# A nanobody against a putative pterin-4-alpha-carbinolamine dehydratase

The target was a putative pterin-4-alpha-carbinolamine dehydratase from Micrococcales. The site consisted mostly of strands and loops, with many acidic side chains among aromatic and aliphatic ones.

Target sequence: MPAPDVLTTEQVHSNLTALPQWRYGLGALRTVLKCESSASALALFSTIGALAQEANHHPDVDWRYDTLFITLTSHDAGSKVTTRDAALARSISAEALNAGATARPELLRTVEIALDTDDVEAISETWRTALGYKRQGDGSLTDPFGRGPALWFQETTTPNVNRFHLDVTVPYSESAPILATLAGGGAALDDGAAPSFVVATDTQGNRLCICTEHDREVD

Starting nanobody: QVQLVESGGGLVQAGGSLRLSCAASGRTSGIRRAGWFRRAPGKEREFVATINLYFGSTFYTDSVKGRFTISRDHAKNTVSLQMNSLRPEDTAVYYCAASRRRGLGSLEEGYKYWGQGTRVTVSA

The two are predicted to dock like this:
């Protein structure tokens, strides 16, 4: 079989102009398809399965009642978006339209976990083993099946009392309303790194980051 | 693009102190980490210290723990390295580095933006 064609970030965005149902980030194309019923979702899932078999390229699908959560990435290309992913996204979009499904990409959230440590080598194997994850070149740990959140290590001599924090990646278009809601609920926002990420601190001092795809993959 | 300019290097006697500064300009949004590296004569560049610019967490190589302090000044868009109890083996060109990527702050390959360096000489 020919080697897969990995798309550059620019090429992915070019493909997305014809794929308004899908969002790009963290090496994948993702969408949420809400169907008219659970039976309609099952029928659409079966159609997606047939498309995947014909293309010899398979998405990750999470079926929840009347809703399908779909992720496309090419694991044989290091979990990057390829022409196979873009092509299958187009076919899935066409069949979702035929089935009367509504795309809800604004619901997408991808969580990653950060852990403070002053000695990554001392603890990394424990977490890799317990999670069943693979170690990446940047030292992060990722689920080989793409089901669980990645764990990355933040090196620090002075770890926070709360050593963990979450990175929550949202589509760029959704970030402003999400941040407004957080601020309205009393969270302190530090937007010095916007639009890439905004640090939110809840009223008890717990920190998280709201992240977007901007500037994250250019560096 | 991001431009980094170091200052504060010079000649100092062993036991003395110096404060290095790194000023960032250009498109600095999304920079999440800054670090200091150094290159001693005849040696490879090595990690010294790193700071997360938003959480403030810091990490140091063992040989400088307790003597060096990395800090940030959001108002001036600068990162500083306070170097106390200096030793002749601290003699090096010190480089400021920055990244928008996450990853281990001690790894040189995780930094895209680099300054030209400032020389520190510690005499016996």
């Amino acid at each position: 079989m020919p080697a897969p064609d990995v798309l550059t970030t620019e090429q992915v965005h070019s493909n997305l102009t014809a794929l308004p149902q899908w969002r790009y980030g963290l090496g994948a194309l993702r969408t949420v398809l809400k169907c008219e019923s659970s039976a309609s979702a099952l029928a659409l899932f079966s159609t997606i399965g047939a498309l995947a078999q014909e293309a010899n390229h398979h998405p990750d699908v999470d079926w929840r009642y009347d809703t399908l959560f779909i992720t496309l990435t090419s694991h044989d290309a290091g979990s990057k978006v390829t022409t196979r992913d873009a092509a299958l996204a187009r076919s899935i979009s066409a069949e979702a339209l035929n089935a009367g499904a509504t795309a809800r990409p604004e619901l997408l959230r991808t969580v990653e976990i950060a852990l403070d440590t002053d000695d990554v080598e001392a603890i990394s194997e424990t977490w890799r083993t317990a999670l069943g994850y693979k170690r990446q070149g940047d030292g992060s740990l990722t689920d080989p099946f793409g089901r669980g959140p990645a764990l990355w290590f933040q090196e620090t001599t002075t770890p926070n009392v709360n050593r963990f924090h979450l990175d929550v990646t949202v589509p760029y278009s959704e970030s402003a309303p999400i941040l407004a809601t957080l601020a309205g609920g009393g969270a302190a926002l530090d937007d010095g790194a916007a639009p890439s990420f905004v640090v939110a601190t809840d009223t008890q001092g717990n920190r998280l980051c709201i992240c977007t795809e901007h500037d994250r993959e250019v560096d | 693009q991001v431009q980094l300019v170091e200052s504060g290097g010079g000649l100092v006697q062993a036991g003395g102190s110096l404060r290095l500064s790194c000023a960032a300009s250009g498109r600095t949004s999304g920079i999440r980490r800054a670090g200091w590296f150094r290159r001693a004569p005849g040696k490879e560049r090595e990690f010294v210290a790193t700071i997360n610019l938003y959480f403030g967490s810091t990490f140091y190589t063992d040989s400088v723990k307790g003597r060096f302090t990395i800090s940030r000044d959001h108002a001036k868009n600068t990162v500083s390295l306070q170097m106390n109890s200096l030793r002749p083996e601290d003699t090096a060109v010190y480089y400021c580095a920055a990244s928008r990527r996450r990853g281990l702050g001690s790894l040189e390959e995780g930094y895209k933006y680099w300054g030209q360096g400032t020389r520190v000489t510690v005499s016996a």

All structures and changes in binding were computed, not measured. Residues are numbered sequentially along each chain, without an antibody numbering scheme.

In the starting model, the binder's CDR1 touched target F197 and D215, CDR2 stretched from target T157 to the surface around V199, and CDR3 met target E112, W152 and E155. Each mutant was made from, and compared with, the best design so far, called the reference.

## 1. R32F+F59N+G103M

The verdict on R32F+F59N+G103M was much poorer predicted binding. Binder R32 had rested on target F197, and binder F59 on target D118, E155 and T156, while binder G103 made little contact. The mutant could not be placed reliably, so no single edit could be blamed.

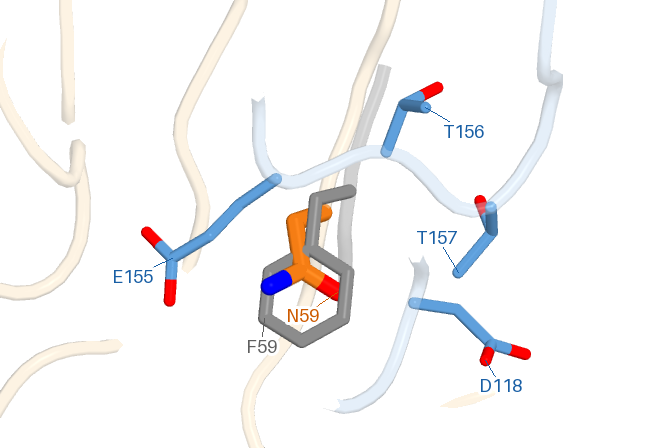
F59N is shown with the old side chain in gray, the new in orange, and target D118, E155, T156 and T157 in blue. Only one of the repeated predictions is pictured each time, with dashes for its possible hydrogen bonds; only those that persist from model to model count as bonds in the text.

## 2. F55Q+R102V

F55Q+R102V brought a large predicted loss in complex formation. Binder F55 had lain against target H165, V199, R207 and C209, and binder R102 had formed a salt bridge with target E112. No dependable pose emerged, but losing the ring, the charge or both was a plausible cause.

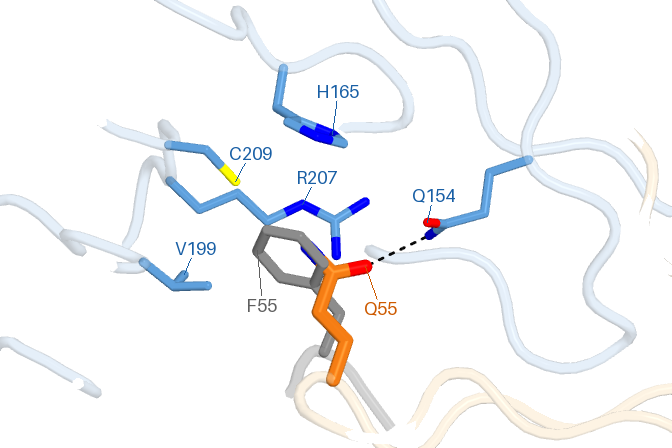
F55Q is shown among target H165, V199, R207 and C209.

## 3. G30W+R101H

Carrying G30W+R101H, the binder was expected to attach less firmly. Binder G30 had only grazed target S196, and binder R101 had leaned on target D219. Tryptophan may have been too bulky in place of glycine, though the mutant's position was too uncertain to tell.

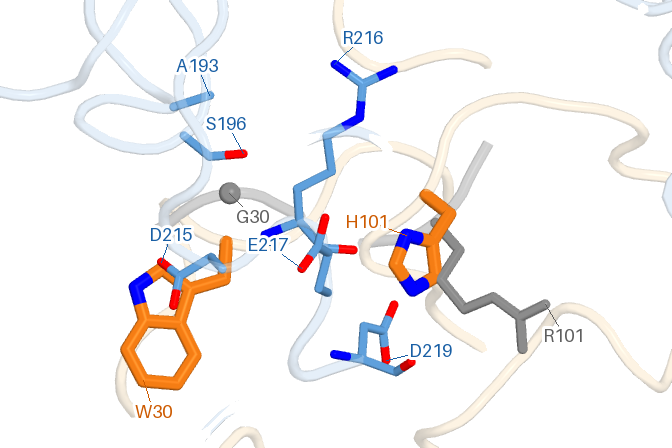
G30W+R101H is laid onto the reference pose, near target S196, D215 and D219.

## 4. S57H+S106K+K112D

With S57H+S106K+K112D applied, predicted binding was reduced. Binder S57 and S106 had hydrogen-bonded to target Q154 and E155 respectively, whereas binder K112 scarcely reached the target. Larger side chains may have disturbed those bonds, but no trustworthy pose showed this. The starting design remained the reference.

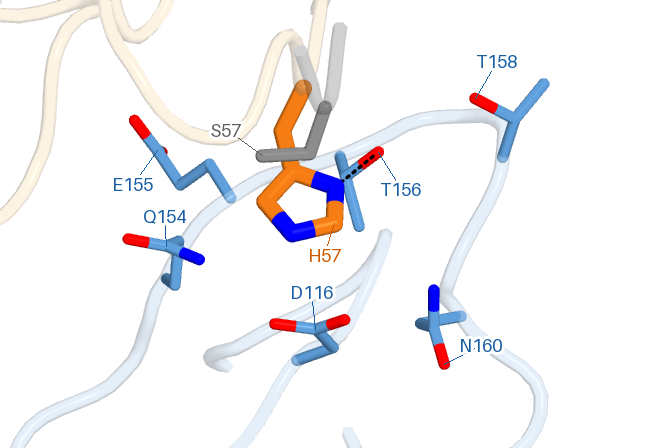
S57H appears beside target D116, Q154 and T156.

## 5. Y54R+R102K+K112D

For Y54R+R102K+K112D, the result was improved predicted binding, and this mutant became the reference. Binder R54 kept the tyrosine's contacts with target G192, A193 and F197, reached V199 and formed a salt bridge with D190. Binder K102 paired with target D167 as well as E112, without the arginine's close approach to the positive target R216. Binder D112 settled against target V218, while binder R27 and R100 gained hydrogen bonds to the target backbone. Better charge pairing probably helped, although the three edits were not separated.

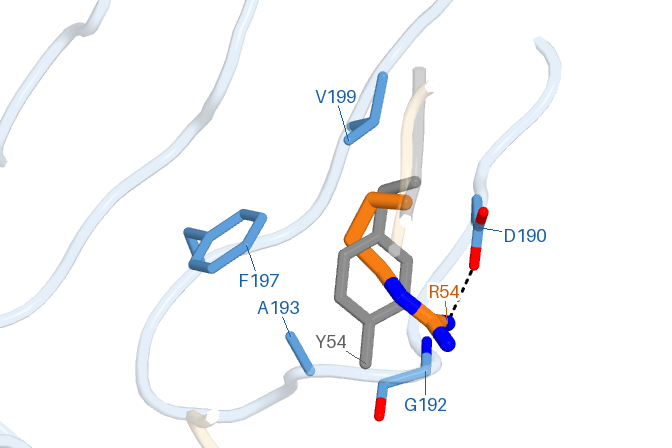
Y54R is shown with target D190, G192, A193, F197 and V199.

## 6. G105P

The computed consequence of G105P was a large loss in complex formation. The backbone of binder G105 had hydrogen-bonded to target E155, and the mutant had no reliable pose. Proline lacks an amide hydrogen and restricts backbone angles, so it probably broke that bond or distorted the loop.

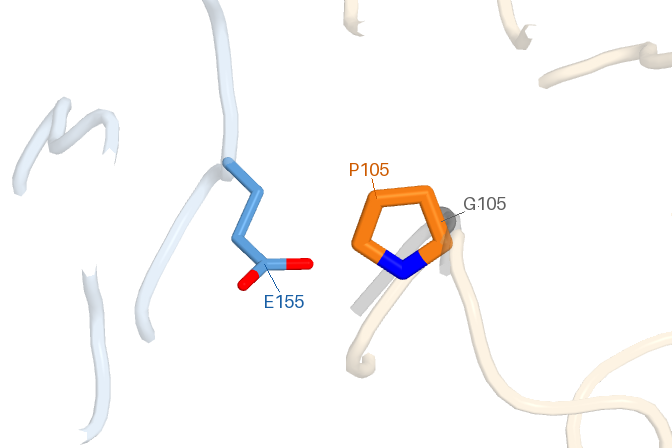
G105P appears next to target E155.

## 7. R32Y+R54Y+K102H

Bearing R32Y+R54Y+K102H, the binder was predicted to hold less firmly. Binder Y32 added contact with target W152, but binder Y54 gave up the salt bridge to target D190. Binder H102 offered a hydrogen bond to target D167 in place of the lysine's salt bridges. The added aromatic packing apparently did not repay the lost charge pairs.

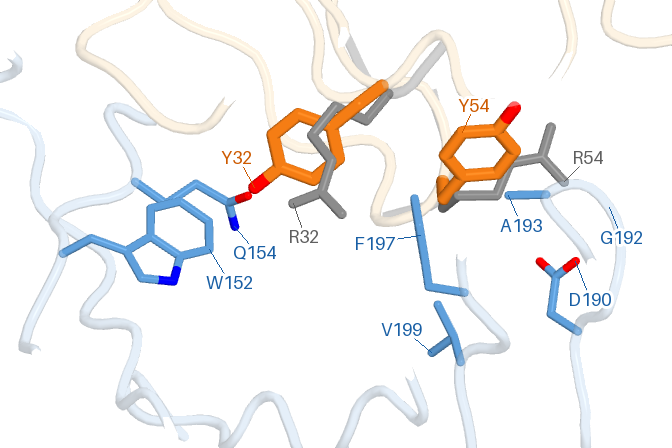
R32Y+R54Y is shown with target W152, D190 and F197.

## 8. F55L

With F55L in place, modelled binding was weaker. Binder L55 still touched target V199 and R207 but no longer reached H165 or C209. Hydrophobicity alone therefore seemed insufficient, as the broad, flat ring had covered more of this surface.

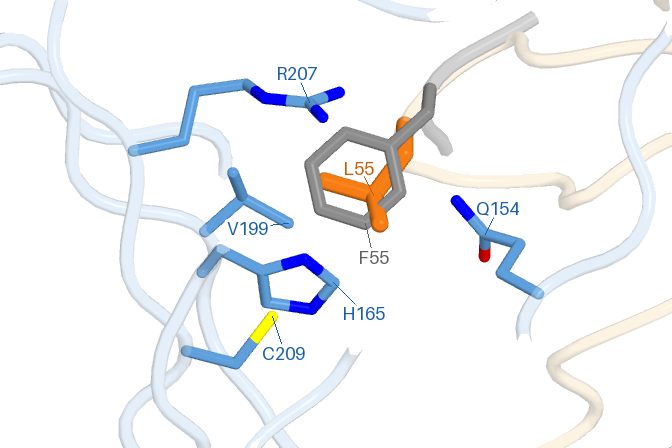
F55L appears among target H165, V199, R207 and C209.

## 9. R54Y+K102R

The verdict on R54Y+K102R was poorer predicted binding. Binder Y54 exchanged the salt bridge with target D190 for a hydrogen bond to the G192 backbone. Binder R102 kept target E112 but lost D167 and W152. Because binder D112 was retained, this reversal suggested that R54, K102 or both had contributed to the gain in mutant 5.

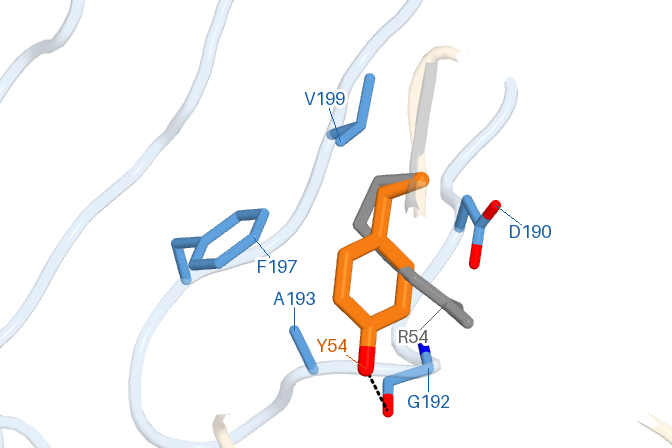
R54Y is shown beside target D190, G192 and F197.

## 10. T58S+R100E+K102W

T58S+R100E+K102W led to a predicted loss in complex formation. Binder S58 preserved the backbone pairing with target T157. Binder E100, however, lost the hydrogen bond to the backbone of target D215, and binder W102 lay against target W152 without salt bridges. Contacts also shifted elsewhere, but removing two positive charges near an acidic surface was a likely cost.

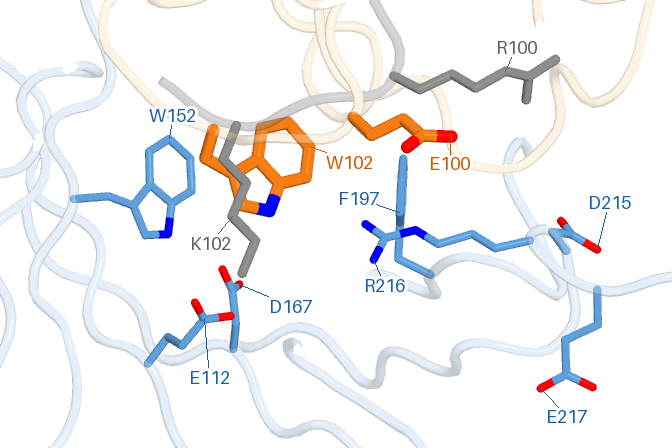
R100E+K102W appears with target E112, W152, D167, D215 and R216.

## 11. N52D+S57N

Carrying N52D+S57N, the binder was expected to attach more firmly, and both edits entered the reference. Binder D52 stayed against target Q154 but lost its hydrogen bond. Binder N57 bonded to target D116 and nestled against Q154 and T156, which serine had only brushed. Binder S29 and G30 also gained hydrogen bonds to target S196. The longer reach of asparagine offered an explanation, though neither edit was tested alone.

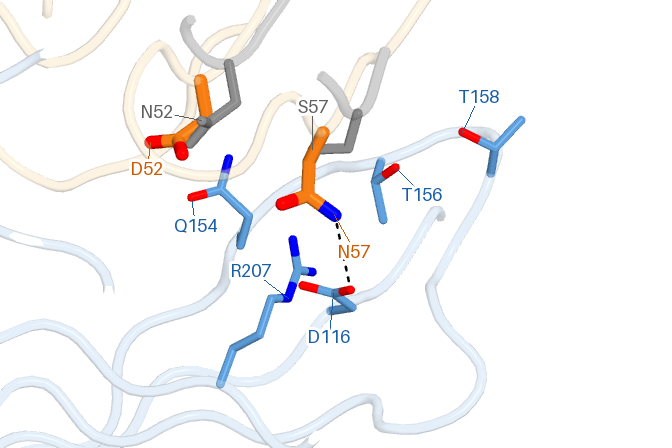
N52D+S57N is shown with target D116, Q154 and T156.

## 12. S29K+G30N+T58N

With S29K+G30N+T58N applied, predicted binding fell sharply. Binder K29 lost the hydrogen bonds to target S196 and D215, and binder N30 lost the backbone bond to S196. Binder R100 also let go of target D215, R216 and V218. Since binder N58 kept its backbone bonds, the CDR1 edits were the likelier cause.

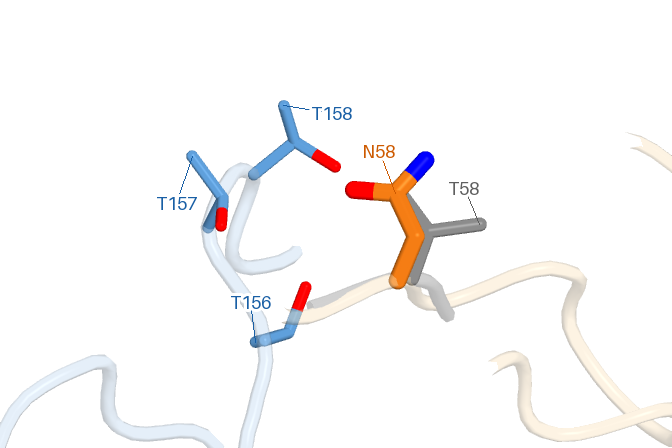
T58N appears alongside target T156, T157 and T158.

## 13. K102D

For K102D, the result was poorer predicted binding. In this reference, binder K102 paired with target E112 and D138. Aspartate still touched target W152 but put a negative charge near E112 and D167, presumably turning attraction into repulsion.

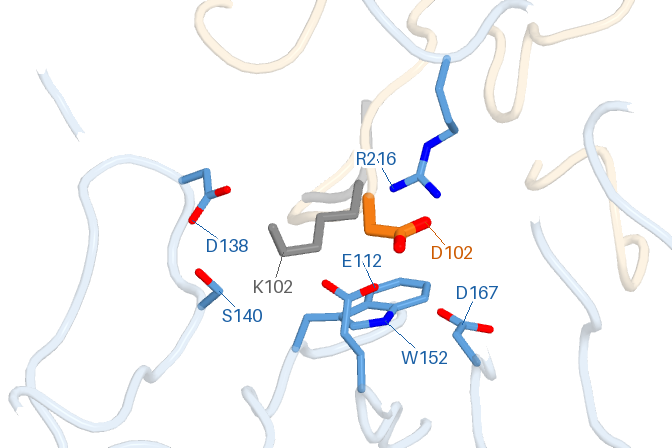
K102D is shown among target E112, D138, W152 and D167.

## 14. S106H

The computed consequence of S106H was a gain in complex formation, and the edit was carried forward. Binder H106 preserved both backbone and side-chain hydrogen bonds to target E155 and also packed against it. Elsewhere, binder H74 gained contact with target A193, while binder S29 and T58 each lost a hydrogen bond. The ring probably helped by adding contact surface while remaining polar.

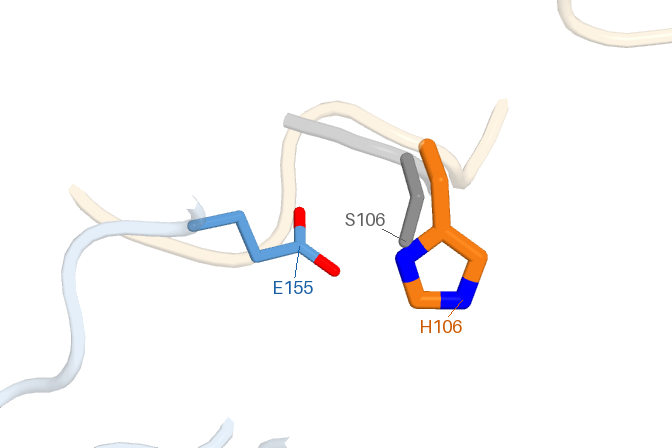
S106H appears beside target E155.

## 15. F55V+R100Y+H106N

Bearing F55V+R100Y+H106N, the binder was predicted to hold far less firmly. Binder F55 had covered the patch around target V199, binder R100 had bonded to the backbone of target D215, and binder H106 had engaged target E155. No credible pose was found, leaving each edit's share unknown, although valine's small size recalled the shortcoming of F55L.

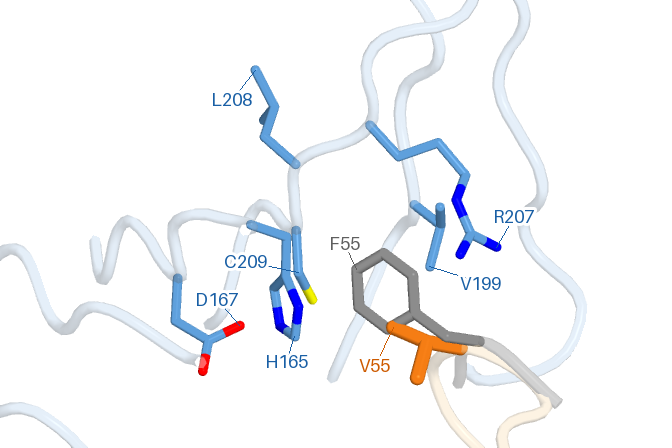
F55V is laid onto the reference pose, among target H165, V199, R207, L208 and C209.

## 16. R54K

With R54K in place, modelled binding was greatly reduced. Binder R54 by now hydrogen-bonded to target H165 and paired with D167. Lysine kept both interactions, so the local contacts did not explain the drop. The effect may have been indirect: binder F55 lost its backbone bond to target R207 and its contact with L208, and binder N57 lost its bond to target D116.

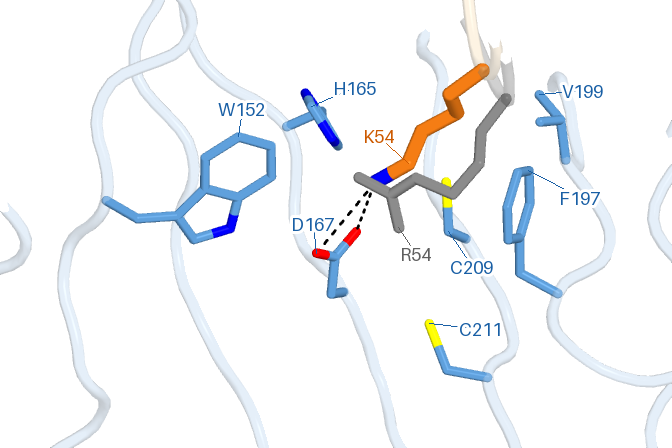
R54K is shown with target H165, D167, F197, V199 and C209.

## The final design and the target's preferences

The best design was mutant 14, which carried N52D+Y54R+S57N+R102K+S106H+K112D. It was predicted to bind far better than the starting nanobody, and its interface was modelled with confidence.

Final sequence: QVQLVESGGGLVQAGGSLRLSCAASGRTSGIRRAGWFRRAPGKEREFVATIDLRFGNTFYTDSVKGRFTISRDHAKNTVSLQMNSLRPEDTAVYYCAASRRKGLGHLEEGYDYWGQGTRVTVSA

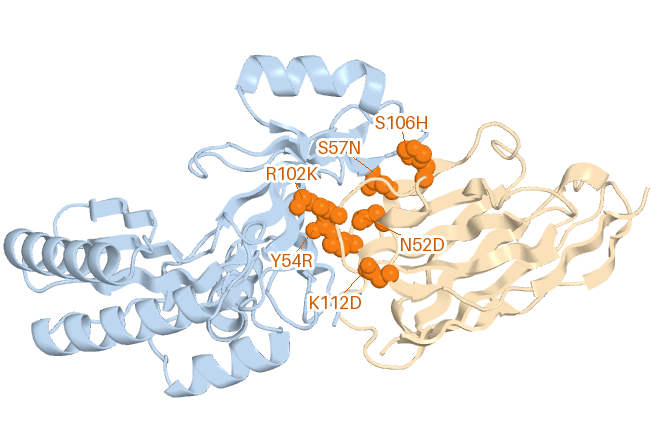
The final complex is shown with the target in pale blue, the binder in pale orange, and side chains that differ from the start as orange spheres.

The predictions favored particular positive side chains facing the target's acids: arginine at binder position 54, near target D167, and lysine at 102, near target E112 and D138. They also favored phenylalanine at 55, spanning the patch around target V199, and histidine at 106, against target E155. Evidence from combined edits supported binder D52 with N57, small residues at 29 and 30, and retention of F59 and R100. The binder's backbone at 58 and 105 supplied further hydrogen bonds to target T157 and E155.

The predictions disfavored an acid at binder position 102, proline at 105 and smaller side chains at 55. Even conservative exchanges deserved caution, since lysine at 54 kept the charge of arginine yet was expected to bind far more weakly.